Side chains at the interface of a YbeY minibinder

The surface this binder covers on the bacterial endoribonuclease YbeY spans several strands, with helices and loops alongside, and mixes aromatic and aliphatic side chains with acidic ones. The binder is a 64-residue miniprotein.

Target sequence: MINLTSKLKNLNFDTESYKVQAQKALQALGYGDFDLGILLTTNATIKKYNATYRDKDKATDVLSFPFHHIPAGTKIKPTCDDDKNLGDMIISIEYVQAAAKKLNTTFEKRMNRLLIHGICHLLGYDHIEDDEFKIMIKKEKSLAKSIDLDCSWE

Starting binder sequence: MRYLIVVFLDGKGREHYMIIEAESWEDLKEKVKELLEEYGATKEALRGPFPSSEKTLKVLLREI

Predicted complex (target, then binder):
Amino acid sequence: MINLTSKLKNLNFDTESYKVQAQKALQALGYGDFDLGILLTTNATIKKYNATYRDKDKATDVLSFPFHHIPAGTKIKPTCDDDKNLGDMIISIEYVQAAAKKLNTTFEKRMNRLLIHGICHLLGYDHIEDDEFKIMIKKEKSLAKSIDLDCSWE
Amino acid sequence: MRYLIVVFLDGKGREHYMIIEAESWEDLKEKVKELLEEYGATKEALRGPFPSSEKTLKVLLREI
Repeated sequence: MINLTSKLKNLNFDTESYKVQAQKALQALGYGDFDLGILLTTNATIKKYNATYRDKDKATDVLSFPFHHIPAGTKIKPTCDDDKNLGDMIISIEYVQAAAKKLNTTFEKRMNRLLIHGICHLLGYDHIEDDEFKIMIKKEKSLAKSIDLDCSWE
Repeated sequence: MRYLIVVFLDGKGREHYMIIEAESWEDLKEKVKELLEEYGATKEALRGPFPSSEKTLKVLLREI
């Protein structure tokens, strides 16, 4: 189940459509019966979480907190139905709005990219090393294509 | 390995941010029980800060 909460007033974003896209992504990955948390928030709030859990006192576009820590490319093996959980993605709407403007793309395309990006992080993909980045971007593009999701790729 | 993020309010109103690491769902339940005993806390003192962690914690607390 996609559990989406917004901490923003007057957000002009189709959160129900975003939940539908998240569910499609999980289904395409074979995790259609798993829980995923999405928190839409501000720069101030995500900066607090980034400082608290990552020791980085700065805002960012997305933070991902996997429930299962697994190597990229491996399958989560839940031991019961309650164990069927990917974890949480926290997204700063303010950061995404600013990034979309800088990248000359739409807010919606950027949000779609971050959905895919965040899910891949929850599955153990990372982009610290060059080889990891190539693997992760290939996975992201494959997943987005499989669900016909229009993303900003730069 | 599972990582559950919890927030715990102590008797003086201070927030404690914790990550509980466990090898299984059953091990996770045992570690949450141990946390409550260690702090002399009730189930109501524990929360999840995020949508999935909050739901997971609610399910877990009904089982212990």

All structures and binding outcomes here come from computed models of the interface, and none has been checked by experiment. Each variant makes one replacement in the running best, which at first is the starting design.

1. What does Arg2Ser do in the binder's first strand? Prediction: the variant is expected to bind far more weakly. Arg2 lies against the target's Phe67 and His68 and forms a salt bridge with its Asp83. Serine has neither the reach nor the charge, a likely cause of the loss, though the new complex cannot be modelled reliably.

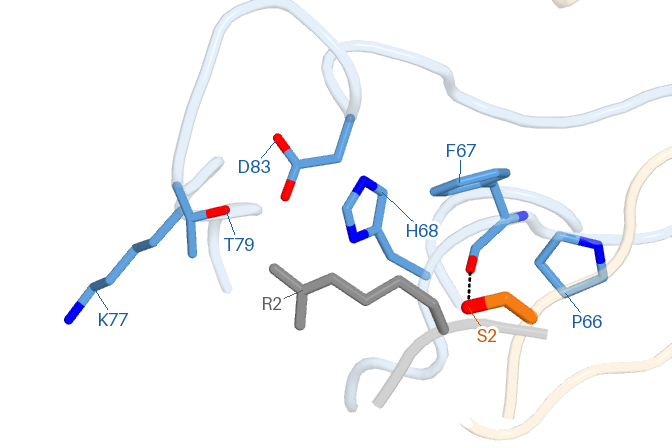
Arg2Ser, with the old side chain in gray, the new one in orange and target residues including Phe67, His68 and Asp83 in blue. Each close-up shows one of several predicted models, with close polar atoms joined by dashes; some don't hold up in repeat predictions, and the text doesn't count them.

2. How does Leu28His fare in the first helix? Prediction: computed binding is much weaker. Leu28 makes a nonpolar contact with the target's Phe67, and the flat, more polar histidine may fit that spot poorly. Its own contacts are uncertain.

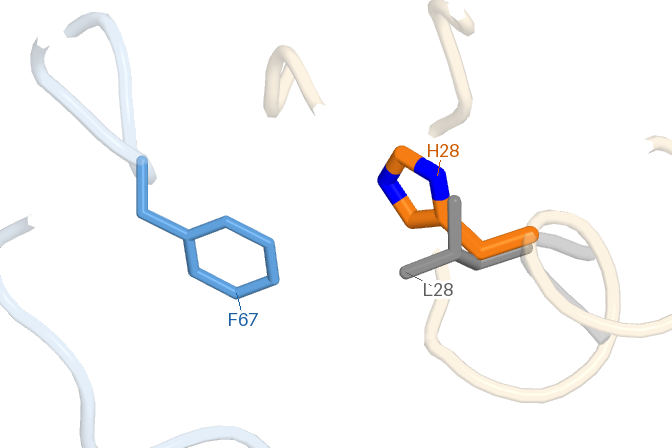
Leu28His, laid onto the earlier design's pose beside target Phe67.

3. What about Pro51Val, in the second helix? Prediction: this replacement is expected to weaken binding greatly. Pro51 rests on the target's strand residues Asn3, Ile38 and Leu39, while the valine variant has no dependable placement. Valine is also nonpolar, so proline's compact ring or restricted backbone may be what counts.

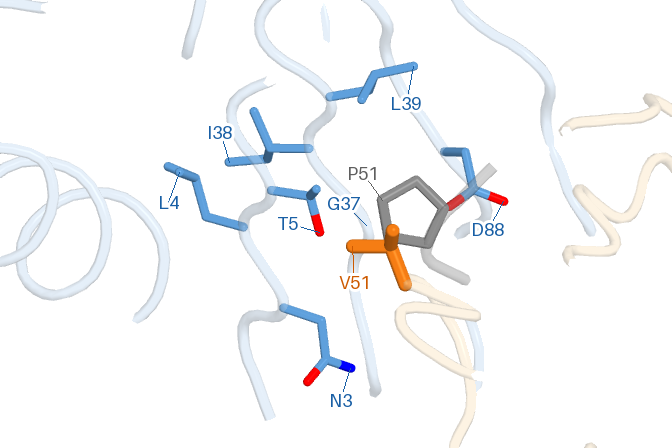
Pro51Val near target Asn3, Ile38 and Leu39.

4. What follows from Trp25Asp in the first helix? Prediction: modelled binding weakens sharply. Trp25 sits against the target's Cys80 and Asp82. The model cannot place the variant with confidence, but aspartate gives up a broad ring surface and could also repel Asp82.

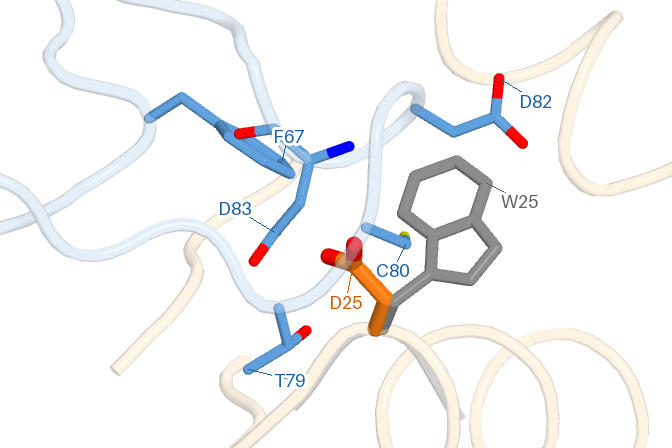
Trp25Asp, overlaid on the earlier pose near target Cys80, Asp82 and Asp83.

5. How does the loop before the second helix respond to Phe50Arg? Prediction: the design is expected to bind far more weakly. Phe50 nestles among the target's Leu39, Tyr49, Phe65, Asp88 and Ile90. A flexible, charged side chain probably suits this mostly nonpolar pocket badly, even with an aspartate nearby. No trustworthy binding geometry emerges.

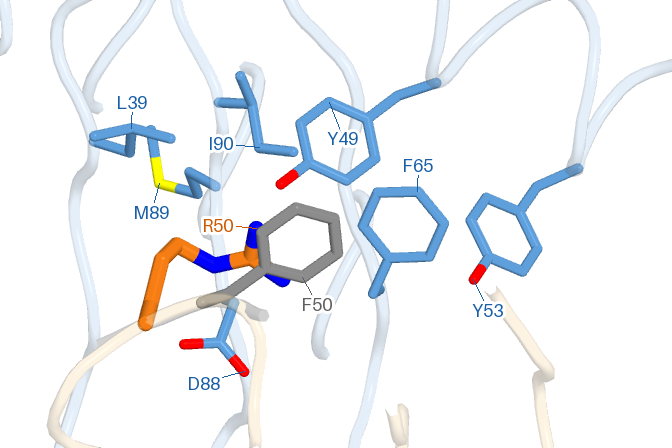
Phe50Arg among target Leu39, Tyr49, Phe65, Asp88 and Ile90.

6. And Phe50Tyr, at the same position? Prediction: it is expected to weaken binding by a wide margin. Tyrosine keeps the ring that contacts the pocket and adds only a hydroxyl. That group may lack room or a hydrogen-bond partner, but the modelled complex is too uncertain to tell.

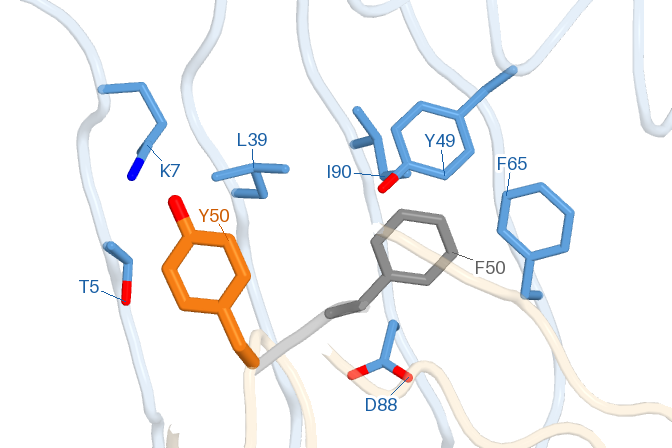
Phe50Tyr with target Leu39, Tyr49, Phe65 and Ile90.

7. What happens with Arg2Pro in the first strand? Prediction: computed binding is far weaker, and the binder's position is unresolved. Like serine, proline cannot reproduce arginine's salt bridge to target Asp83 or its long reach along Phe67 and His68. The two results together suggest that the missing arginine is the problem.

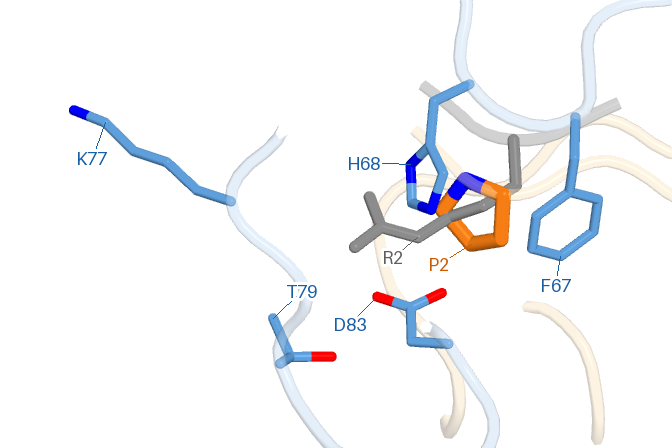
Arg2Pro, superimposed on the earlier pose by target Phe67, His68 and Asp83.

8. What is the effect of Phe50Asn in the loop? Prediction: the variant is expected to bind much more weakly. Its contacts cannot be assigned, but a small polar amide would presumably leave empty much of the space that phenylalanine fills between target Leu39, Tyr49, Phe65 and Ile90.

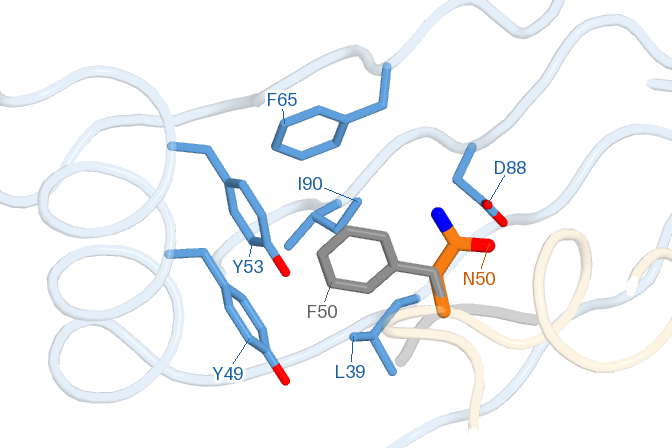
Phe50Asn, laid onto the earlier pose among target Leu39, Tyr49, Phe65 and Ile90.

9. How does Trp25Arg play out in the first helix? Prediction: modelled binding weakens greatly. Arg25 forms a salt bridge with target Asp82 in place of tryptophan's packing against Cys80 and Asp82. Elsewhere, binder Pro51 trades contact with target Leu39 for Gly37. With both charges now tried at position 25, the large ring appears to be worth more than a charge pair.

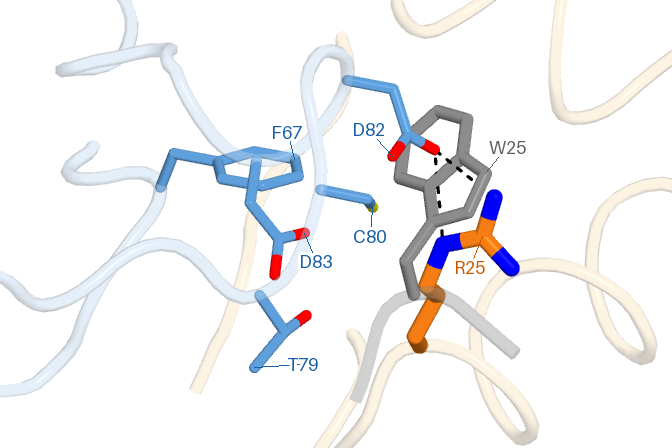
Trp25Arg beside target Phe67, Cys80 and Asp82.

10. What comes of Leu28Ile in the same helix? Prediction: the design is expected to bind far more weakly, with no reliable arrangement of the two chains. Isoleucine matches leucine in size and nonpolar character but branches closer to the backbone. Shape may therefore matter, either for meeting target Phe67 or for the binder's own helix packing.

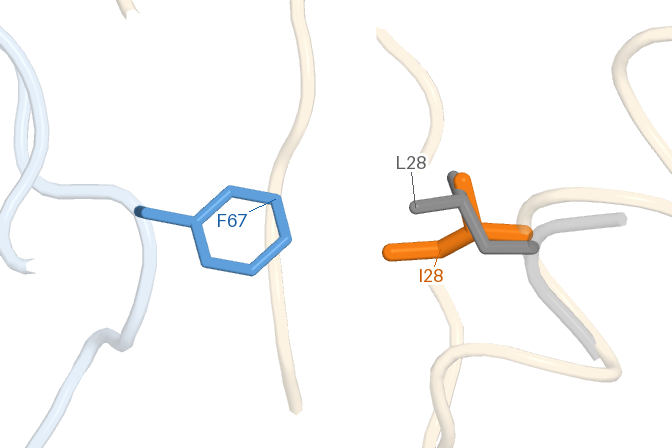
Leu28Ile, overlaid on the earlier pose next to target Phe67.

11. What does Ser53Ala do in the second helix? Prediction: the variant is expected to bind more tightly, and it becomes the running best. Both residues hydrogen-bond to target Asp88 through the backbone, so the contacts do not explain the gain. Alanine's greater preference for helices is one possible reason.

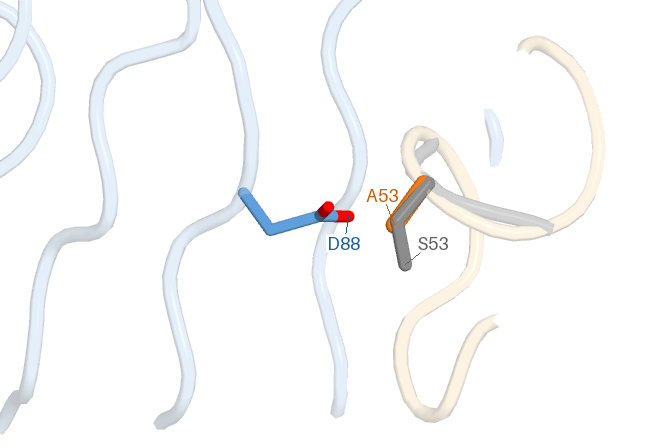
Ser53Ala beside target Asp88.

12. How does Met1Leu fare at the binder's N terminus? Prediction: computed binding is essentially unchanged, and the running best keeps Met1. Either residue makes a backbone-to-backbone hydrogen bond with target His69, which may be why the choice of side chain matters little.

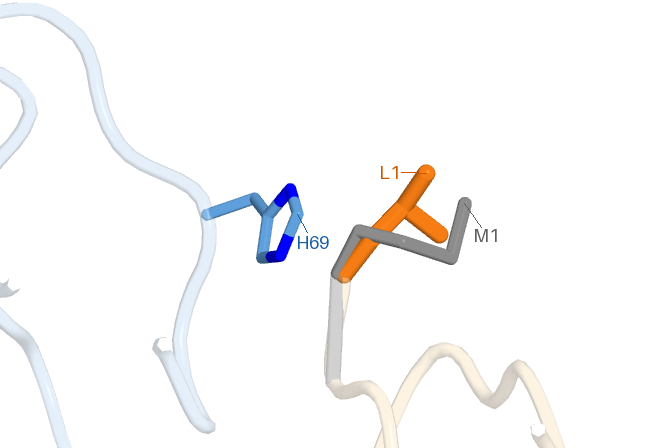
Met1Leu beside target His69.

13. What about Ile5Pro, in the first strand? Prediction: this replacement is expected to strengthen binding, and it is carried forward with Ser53Ala. Pro5 retains isoleucine's contacts with target Tyr53 and Phe65. Around it, the backbone of binder Val6 gains a hydrogen bond to Tyr53, binder Pro49 meets that same tyrosine, and binder Ile19 reaches Phe65, while binder Ser52 loses contact with target Gly87. Proline often disrupts strands, but here it may settle its neighbors against the aromatic pair.

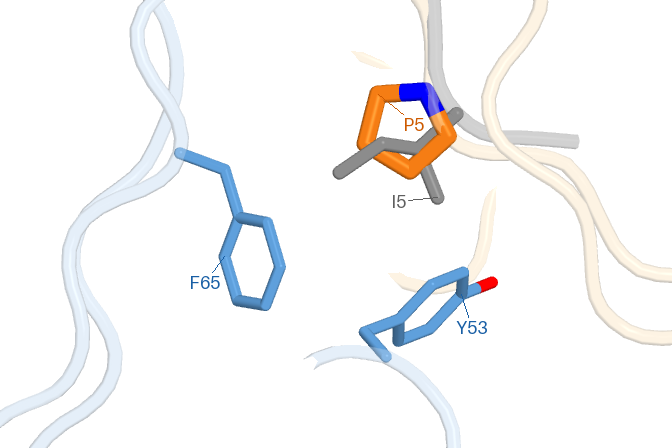
Ile5Pro with target Tyr53 and Phe65.

14. What does Phe50Asn do with Pro5 and Ala53 in place? Prediction: it is again expected to weaken binding severely. In the running best, Phe50 touches target Tyr49, Tyr53, Phe65, Asp88 and Ile90. With asparagine the modelled complex is unreliable, so the retained replacements apparently cannot make up for the ring.

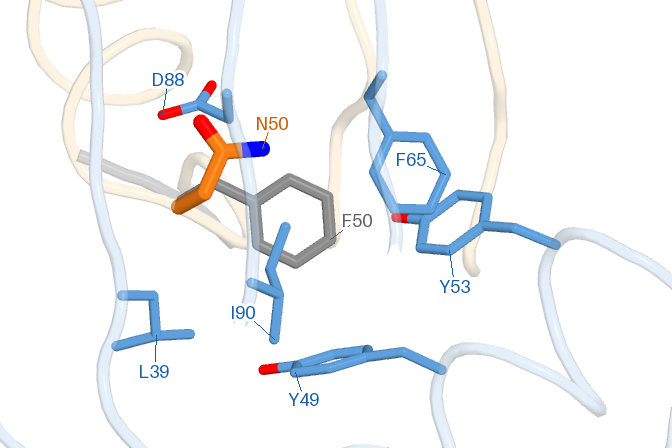
Phe50Asn, superimposed on the earlier pose among target Tyr49, Tyr53, Phe65 and Ile90.

15. How does the first strand respond to Tyr3Ser? Prediction: the design is expected to bind more tightly, and Ser3 joins the running best. Serine preserves tyrosine's backbone hydrogen bond with target Phe67 and its contact with His69, and adds a hydrogen bond to that histidine. Binder Ser52 also regains contact with target Gly87. A short polar side chain seems well matched to this stretch of target loop.

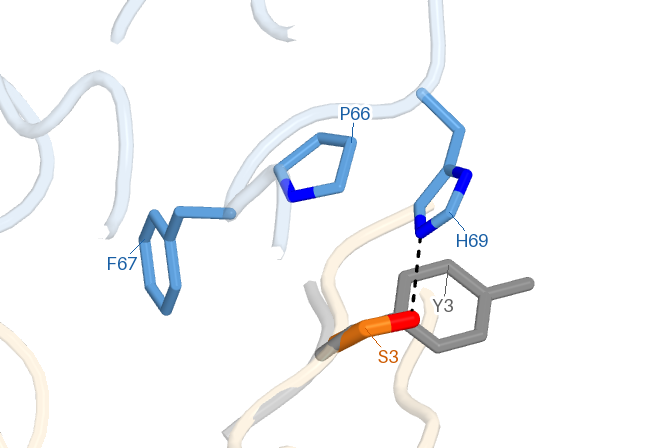
Tyr3Ser near target Pro66, Phe67 and His69.

16. What follows from Leu28Tyr in the first helix? Prediction: modelled binding is far weaker, so Leu28 stays. Tyrosine still touches target Phe67, binder Leu4 now does too, and binder Ser3 gains a hydrogen bond to the backbone of target Pro66. These added contacts do not account for the loss. As with histidine and isoleucine, the side chain's shape may be a poor fit.

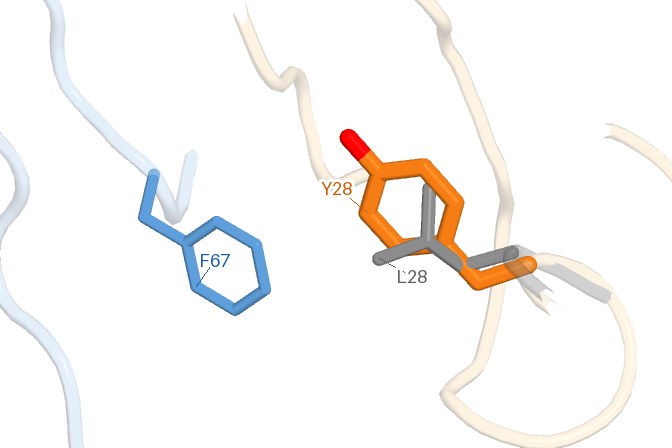
Leu28Tyr beside target Phe67.

The best design overall carries Tyr3Ser, Ile5Pro and Ser53Ala, and is predicted to bind far more tightly than the start, with a confidently modelled interface.

Final binder sequence: MRSLPVVFLDGKGREHYMIIEAESWEDLKEKVKELLEEYGATKEALRGPFPSAEKTLKVLLREI

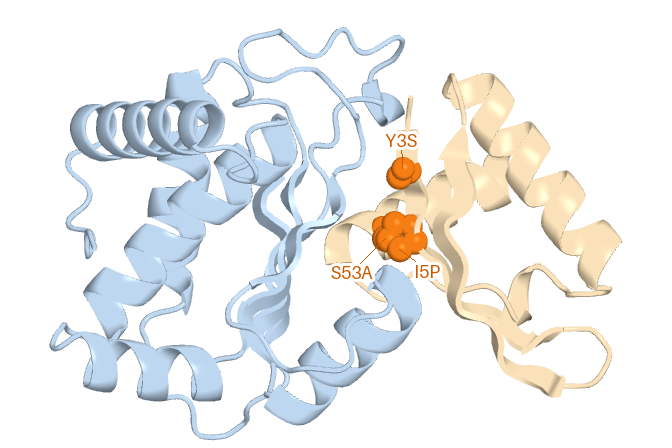
The whole final complex, with the target in pale blue, the binder in pale orange and side chains that differ from the start as orange spheres.

What does YbeY want from a binder? The predictions favor phenylalanine at binder position 50, in the pocket lined by target Leu39, Tyr49, Phe65 and Ile90, with proline at 51 against the adjacent strands. Around target Phe67 they favor three binder side chains: Arg2, which also pairs with target Asp83, Trp25, which also covers target Cys80 and Asp82, and Leu28.

They also favor a small hydrogen-bonding serine at position 3 beside target His69, proline at 5 against target Tyr53 and Phe65, and alanine at 53, where the backbone makes the contact. Position 1 accepts methionine or leucine.

On these predictions, the things to avoid are polar or charged groups at 50, valine at 51, serine or proline at 2, and a charge in place of the ring at 25. Chemical similarity is no safeguard either, since even Phe50Tyr and Leu28Ile are predicted to weaken binding greatly.